The target was a bacterial bifunctional nuclease family protein.

Target sequence: MLYNFGMLFLLNLVEVEVHGLLDIGDGYIIVLSDKSQMKFLTMTIGKNEGDAIIIAKENIETPRPLTHELTTNIIKNLDGNVEYIEIYDLKEGVYYAKIHLTKKFLFFKDKRIIDSRPSDAIALALRFKSKIYVSEKLLENVEIPKPKKKKKFYDI

Starting binder sequence: QESPNSAVRIAYVLLNQIAKVVDDPKDRIDVLKTLRDAIKKEIKKLPDTEQSKDLKEALEDVIEEIDDEIEEAEKELAKQ

Predicted starting complex, target first:
């Protein structure tokens, strides 16, 4: 085991955006991409969780505040803000996320870190227009496959 | 071209993930057809220029892979 790993034990966080969600019937595949759209993280999330993300992403208005709108309103009414969120680990098939909250308290900015599912963290980040980070170890470079050898006439 | 290659990469990411996580072949066919239709719509938006030619071909290659996956799912469905 290599021990001078200060660089390896540091979380290298990469800013991502929600590129899209694909409805797969009983849930969604969510695609997060870095700014260059070269590195990706995909996760399967439940139907209600994906709907909450879509509502925020598409600015869909609902007649009554749903759970994430209510949560957002509560945080704001307590003078809180979601500074950023991070998706930082995968253990035994489960992704882990943190919500980085801030609150002004007199002359100071108080900081709190809340454990969260990635779907809830993303849903809140979109409502607060906060940055979303993913640990670099969870991102995959995606190479375009070489074309199959097809006889398109074509000598190309 | 970062932007054109990004569309192709995302299409392959989705294709691969559908194959891994959508277990029921009937559902998998439905989702694959949805992805194919979305890609066809993106192809129609492309201008008819030399600059778009490589992107159009790459997206058509993804459609071919999607059609292959649909065929495999149809074979699974026919066995059950």
């Amino acid at each position: 085991m290599l021990y001078n790993f200060g660089m390896l034990f540091l979380l290298n966080l990469v800013e991502v955006e929600v590129h899209g969600l694909l409805d797969i019937g009983d849930g969604y595949i969510i695609v997060l991409s870095d700014k260059s759209q070269m590195k990706f993280l995909t996760m399967t999330i439940g139907k209600n969780e994906g709907d909450a993300i879509i509502i925020a992403k598409e600015n869909i208005e609902t007649p009554r505040p749903l759970t994430h709108e209510l949560t957002t309103n509560i945080i704001k009414n307590l003078d809180g803000n979601v500074e950023y969120i991070e998706i930082y680990d995968l253990k035994e098939g489960v992704y882990y996320a943190k919500i980085h909250l801030t609150k002004k308290f007199l002359f100071f900015k108080d900081k709190r870190i809340i454990d969260s599912r990635p779907s809830d963290a993303i849903a809140l980040a979109l409502r607060f227009k906060s940055k979303i980070y993913v640990s670099e170890k969870l991102l995959e470079n995606v190479e375009i496959p070489k074309p199959k050898k097809k006889k398109k006439f074509y000598d190309i | 071209q970062e932007s054109p290659n990004s569309a192709v990469r995302i299409a392959y990411v989705l294709l691969n993930q559908i194959a891994k996580v959508v277990d029921d072949p009937k559902d998998r066919i439905d989702v694959l057809k949805t992805l194919r239709d979305a890609i066809k719509k993106e192809i129609k938006k492309l201008p008819d220029t030399e600059q778009s030619k490589d992107l159009k071909e790459a997206l058509e290659d993804v459609i071919e892979e999607i059609d292959d996956e649909i065929e495999e799912a149809e074979k699974e469905l026919a066995k059950q």

All structures and changes in binding described here were computed, and none was checked by experiment.

Introduced into the starting binder, L14F/D61N was predicted to be an improvement for binding. In helix 1, L14 had rested on L22 and V31 of the target's strands, whereas F14 also reached target G20, L21 and I29, and binder V13 gained contact with target V31. Position 61, in helix 3, stayed at the margin of the interface. The broader hydrophobic coverage of the ring was the likelier cause, although this candidate did not separate the substitutions. Both were carried forward as the running best.

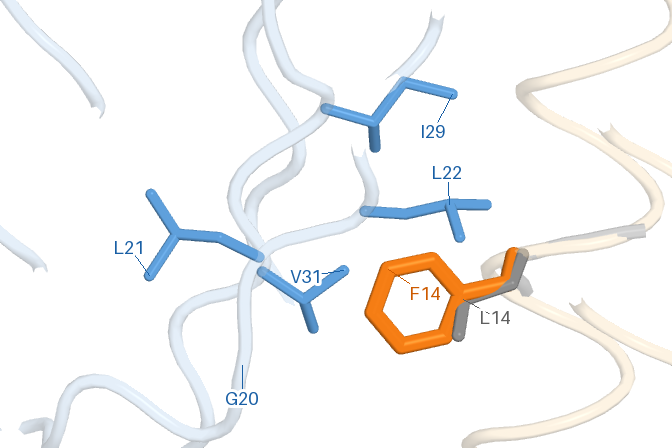
L14F beside target G20, L21, L22, I29 and V31, with the old side chain in gray, the new one in orange and target residues in blue. Here and below, any dashes link polar atoms that lie close in one sampled model; some don't hold up in repeat predictions, and the text doesn't count them.

In the V31A variant, predicted recognition of the target was improved over the running best. Binder V31, in helix 2, had contacted target L22 and I24. Alanine kept only the I24 contact, while binder T34 now met target L22. The smaller side chain may have let helix 2 settle more comfortably against the target. V31A was retained.

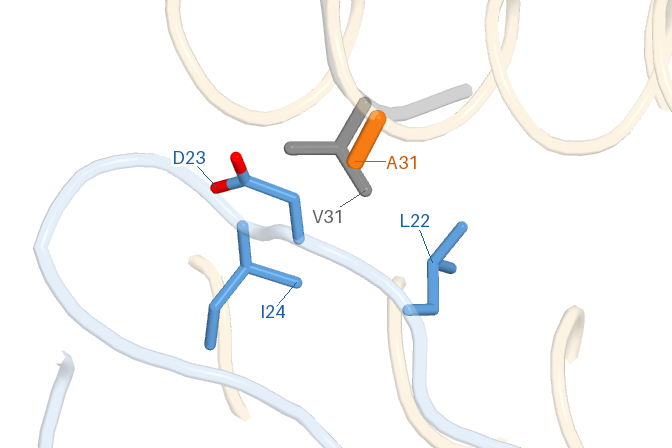
Binder V31A with target L22, D23 and I24.

Predicted affinity following R9Y turned out much lower. From helix 1, R9 had lain against target M38, F40 and V142 and formed hydrogen bonds to the backbone of target Q37 and V142. Tyrosine contacted target M38, F40 and I144 but made neither bond, and the binder shifted. The site appeared to suit arginine's combination of a long aliphatic stem and a hydrogen-donating tip. R9 was kept.

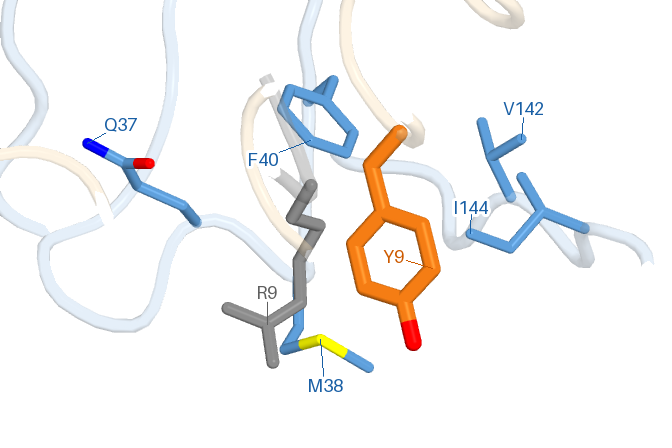
R9Y with target Q37, M38, F40, V142 and I144.

The modelled effect of E2L/V8I/F14L was to weaken binding greatly. In the N-terminal loop, residue 2 moved from target Q37 to H19, and in helix 1, I8 met target I144 as valine had. L14 lost the contact with target G20. Binder V13 also left target V31, R9 lost its bond to the target Q37 backbone, and binder D27 came near the like charge of target D26. Removal of the ring was a plausible cause, but was not isolated. The candidate was discarded.

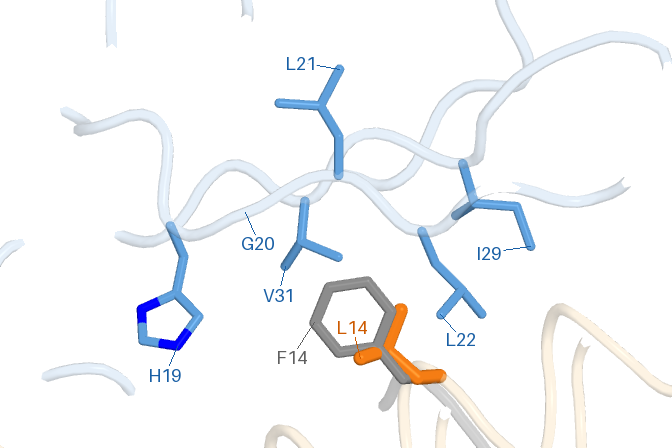
F14L with target H19, G20, L21, L22, I29 and V31.

V8M/Q17H/D68W was a predicted setback for binding. In helix 1, H17 preserved the glutamine's contacts with target I29 and T42, including the T42 hydrogen bond, and added contact with M43 and a bond to T44. M8 stayed on target I144, and W68 in helix 3 reached target Y154. Hydrophobic packing was rearranged, however: binder I18 moved from target L22 to I29, binder L35 met L22, and binder F14 and V21 lost target G20 and I29, respectively. That disturbance may have outweighed the additions, and none of the substitutions was kept.

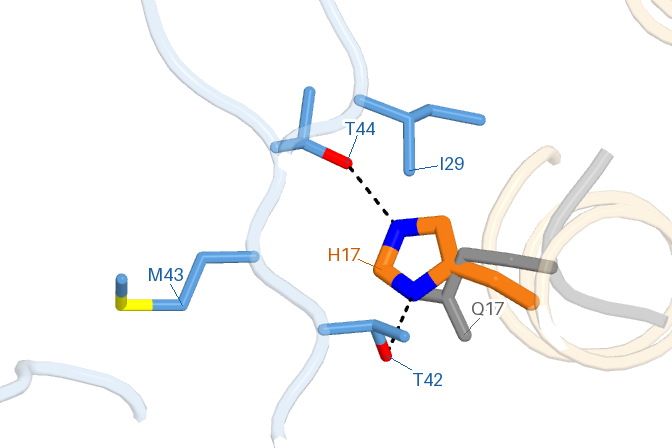
Q17H with target I29, T42, M43 and T44.

In the E2D/F14L variant, computed recognition of the target was far poorer than in the running best. The shorter D2 only grazed target Q37. L14 again failed to reach target G20, and the contact of binder V13 with target V31 and the bond from R9 to target Q37 again disappeared. The same losses in two candidates sharing F14L suggested that the ring helped seat the neighbouring part of helix 1. The running best was unchanged.

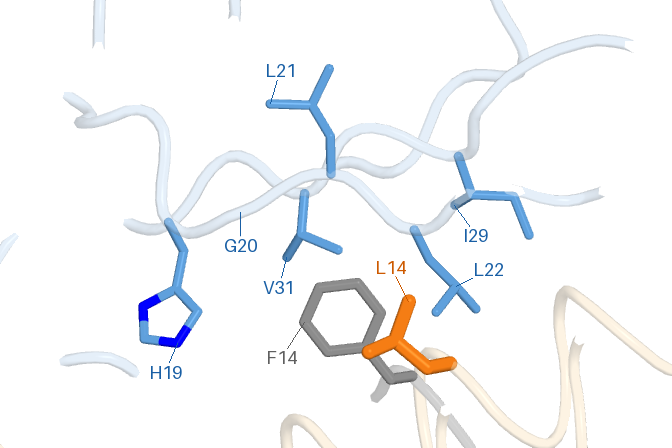
F14L with target H19 through L22, I29 and V31.

Binding affinity following I10V was predicted to be essentially unchanged. Both residues, in helix 1, lay against target H19 and F40, so the extra carbon of isoleucine seemed dispensable as long as a branched hydrophobic side chain remained. I10 stayed in place.

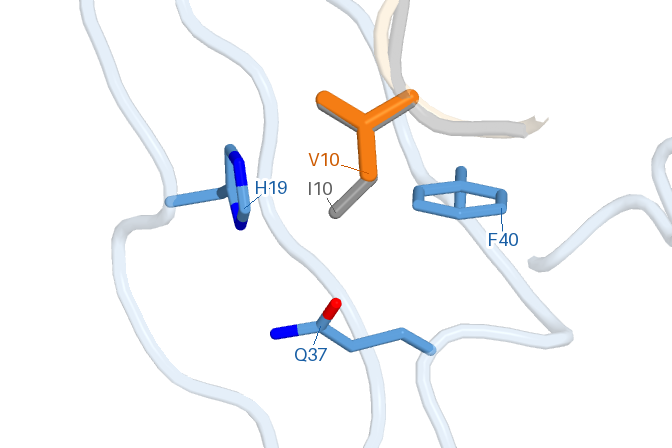
I10V with target H19, Q37 and F40.

E2P/Q17M/D27R/E69D was expected to strengthen binding. M17 gave up the hydrogen bond to target T42 but kept contact with I29 and T42 and extended to M43, a largely nonpolar surface suited to methionine. In helix 2, D27 had only skirted target I24, whereas R27 bonded to its backbone and formed a salt bridge with target D26. P2 largely withdrew from target Q37, and position 69 in helix 3 remained away from the target. Positions 17 and 27 offered the clearest explanations, though neither was tested alone. All four substitutions entered the running best.

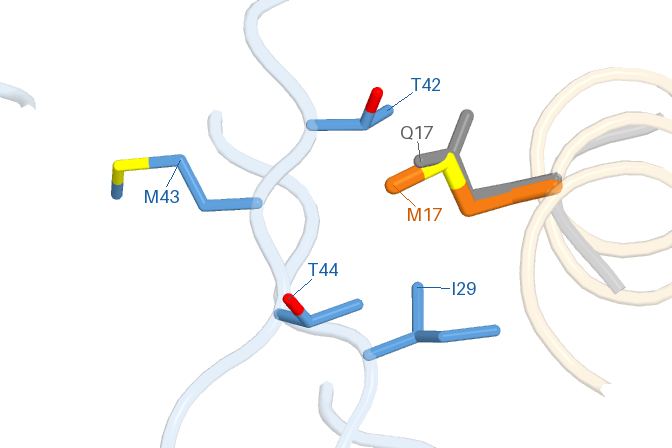
Q17M with target I29, T42, M43 and T44.

Introduced into this binder, S6D/F14Y/R27I/A31Y was predicted to be a major setback for binding. No reliable bound arrangement emerged, so the new contacts could not be read. The substitutions placed a charge at the start of helix 1 beside target Q37, added a hydroxyl to the ring at position 14, removed the charge that paired with target D26, and put a bulky residue at position 31. Any of these could have contributed, and the candidate was dropped.

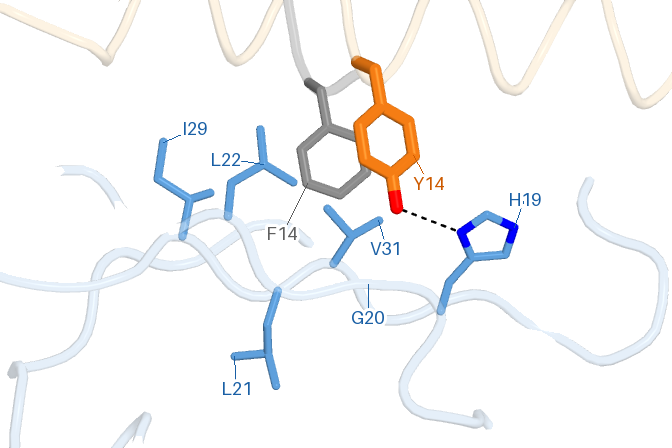
F14Y with target H19, G20, L21, L22, I29 and V31.

In the F14I/M17V/I18L/R27L variant, predicted recognition fell far below that of the running best. The binder adopted a different orientation. I14 missed target G20, and V17 kept target T42 but lost I29 and M43. L18 in helix 1 no longer held target L22, and L27 made none of the arginine's interactions. Hydrophobic character alone was apparently insufficient without the appropriate reach and shape. Nothing was carried forward.

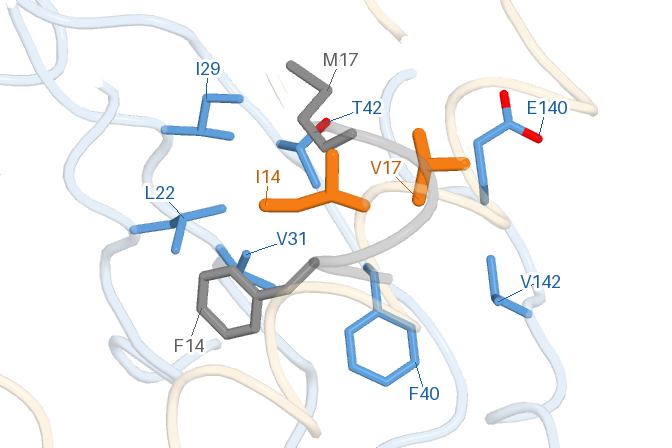
F14I and M17V with target L22, I29, V31, F40, T42, E140 and V142.

Computed affinity following V13A turned out about the same. In helix 1, valine had contacted target V31, F40 and V142, while alanine kept only V31. Binder R9 also lost its bonds to the backbone of target Q37 and V142. The contacts did not explain why these losses cost so little, and they suggested that hydrogen bonding was not the whole reason R9Y had fared badly. The running best kept V13.

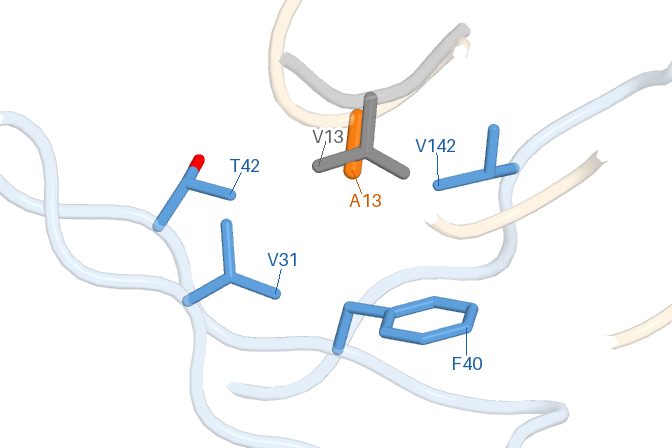
V13A with target V31, F40, T42 and V142.

N5Q/F14Q/L35A/N61I was predicted to weaken binding sharply. Q5, in the N-terminal loop, stayed on target I144, and positions 35 in helix 2 and 61 in helix 3 were peripheral before and after. Q14, however, abandoned the packing on target G20, L22 and I29 and only brushed V31, while binder R9 lost its bond to target Q37. A polar amide was probably a poor replacement for the ring on this hydrophobic patch. The candidate was set aside.

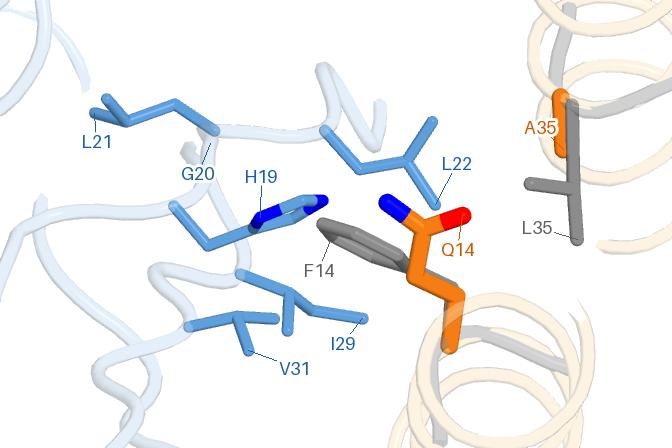
F14Q and L35A with target H19, G20, L21, L22, I29 and V31.

I18D/A31Y was a large predicted setback for binding. The complex could not be modelled with confidence. Binder I18 had covered target L22, and A31 had sat at the edge of target L22, D23 and I24. A carboxylate against leucine and a large ring where alanine had been preferred to valine were both plausible liabilities. Neither was adopted.

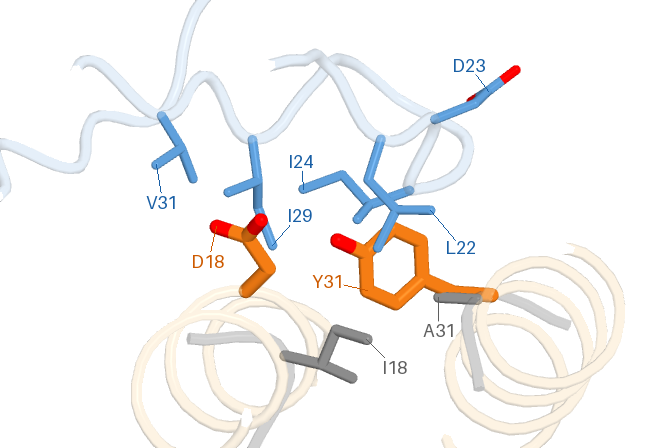
A31Y and I18D, laid onto the earlier design's pose, with target L22, D23, I24, I29 and V31.

In the Y12R/F14Y/D68V variant, modelled recognition was much poorer than in the running best. Y14 contacted target H19 and formed a hydrogen bond to it, keeping L22 and V31 but losing G20 and I29. In helix 1, R12 kept target I144 and exchanged P145 for P147, while V68 had no lasting contact. The binder shifted, so that N5 and V8 left target I144 and S6 left target Q37. A new salt bridge from binder K20 to target E140 and contacts from binder R27 and D30 to target I24 did not compensate. The hydroxyl may have drawn the ring from its site, although R12 could also have contributed. The running best stood.

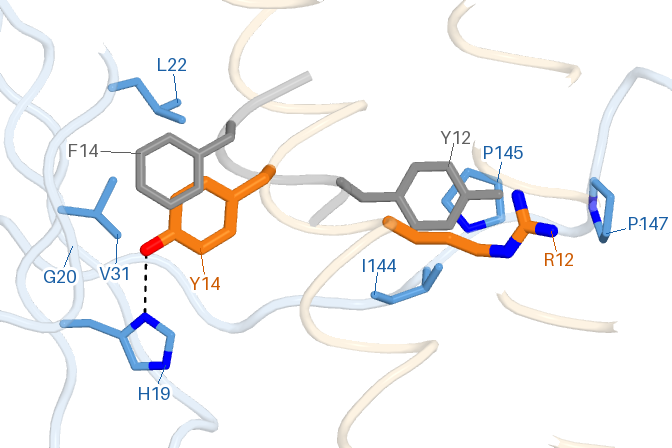
F14Y and Y12R with target H19, G20, L22, V31, I144, P145 and P147.

Predicted affinity following I10E/T34Q turned out far lower. No dependable placement of the binder was found. I10 had contacted target H19, Q37 and F40, and T34 in helix 2 had contacted target L22. Since valine had been tolerated at position 10, a charge against target F40 was a reasonable suspect, but the longer polar residue at position 34 could not be excluded. Both were discarded.

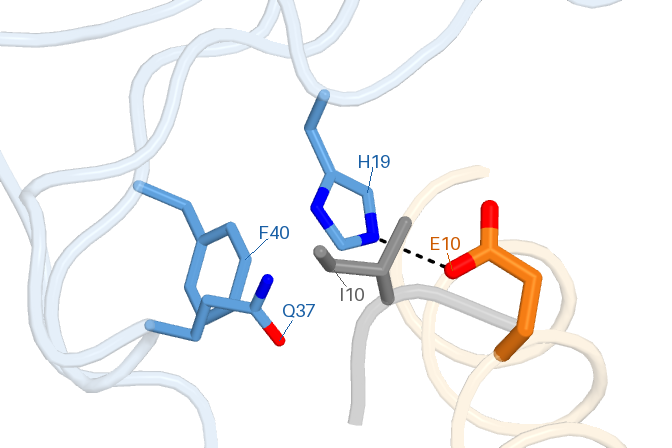
I10E with target H19, Q37 and F40.

The computed effect of S6G/V13A/D23Q was to strengthen binding. G6 retained little of the serine's contact with target Q37, A13 again kept only target V31, and binder R9 lost its bond to target Q37. Binder position 23, in the loop after helix 1, had no persistent contact in either form. Because V13A alone had been neutral, the gain probably involved S6G, D23Q or the combination, but the contacts did not account for it. This candidate became the running best.

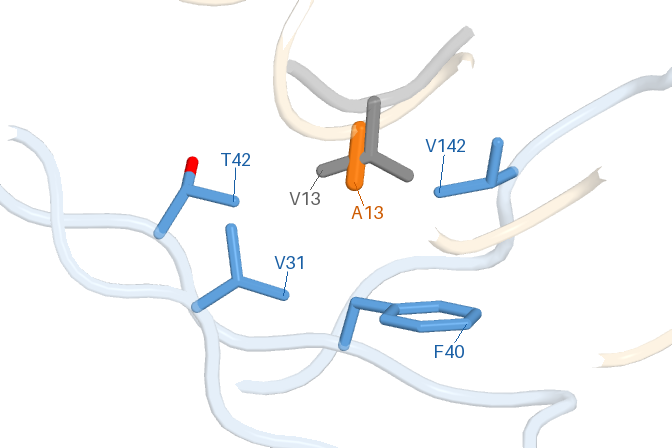
V13A with target V31, F40, T42 and V142.

Introduced into this binder, G6E/A31K/E65D was predicted to be a severe setback for binding. No credible complex was obtained. Previously, G6 had lightly touched target Q37, A31 had bordered target L22 through I24, and E65 in helix 3 had grazed target P145. Long charged side chains may have crowded positions 6 and 31, and the result at 31 was consistent with the candidates containing A31Y. The substitutions were not retained.

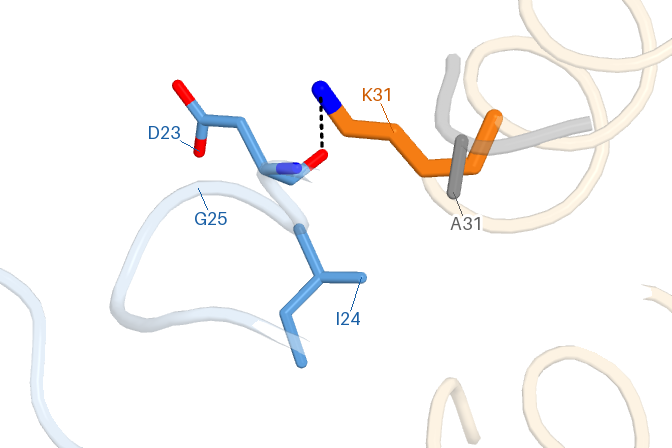
A31K with target D23, I24 and G25.

The best design overall was the S6G/V13A/D23Q candidate, which carried E2P/S6G/V13A/L14F/Q17M/D23Q/D27R/V31A/D61N/E69D relative to the start. Its interface was modelled with confidence, and its predicted binding was far better than that of the starting binder.

Final binder sequence: QPSPNGAVRIAYAFLNMIAKVVQDPKRRIDALKTLRDAIKKEIKKLPDTEQSKDLKEALENVIEEIDDDIEEAEKELAKQ

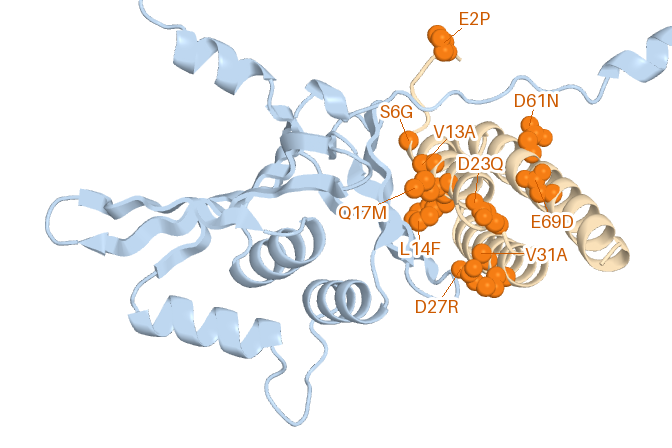
The final complex, with the target in pale blue, the binder in pale orange and side chains that differ from the start as orange spheres.

Overall, the predictions favored a largely hydrophobic face of helix 1 laid across the target's strands. At its centre, binder F14 covered target G20, L21, L22, I29 and V31, and every candidate that replaced it fared much worse, though always with other substitutions present. Binder position 9 favored arginine over tyrosine against target M38, F40 and V142, position 10 accepted isoleucine or valine on target H19 and F40, and position 13 tolerated alanine. The favored design placed M17 on target I29, T42 and M43, I18 on target L22, and N5, V8 and Y12 along target I144. In helix 2, the predictions favored a small residue at position 31 and, less directly, arginine at 27 opposite target D26. They argued against bulk at binder position 31, polar groups at 14, and acidic residues at 6, 10 and 18, although these cautions came from combined substitutions.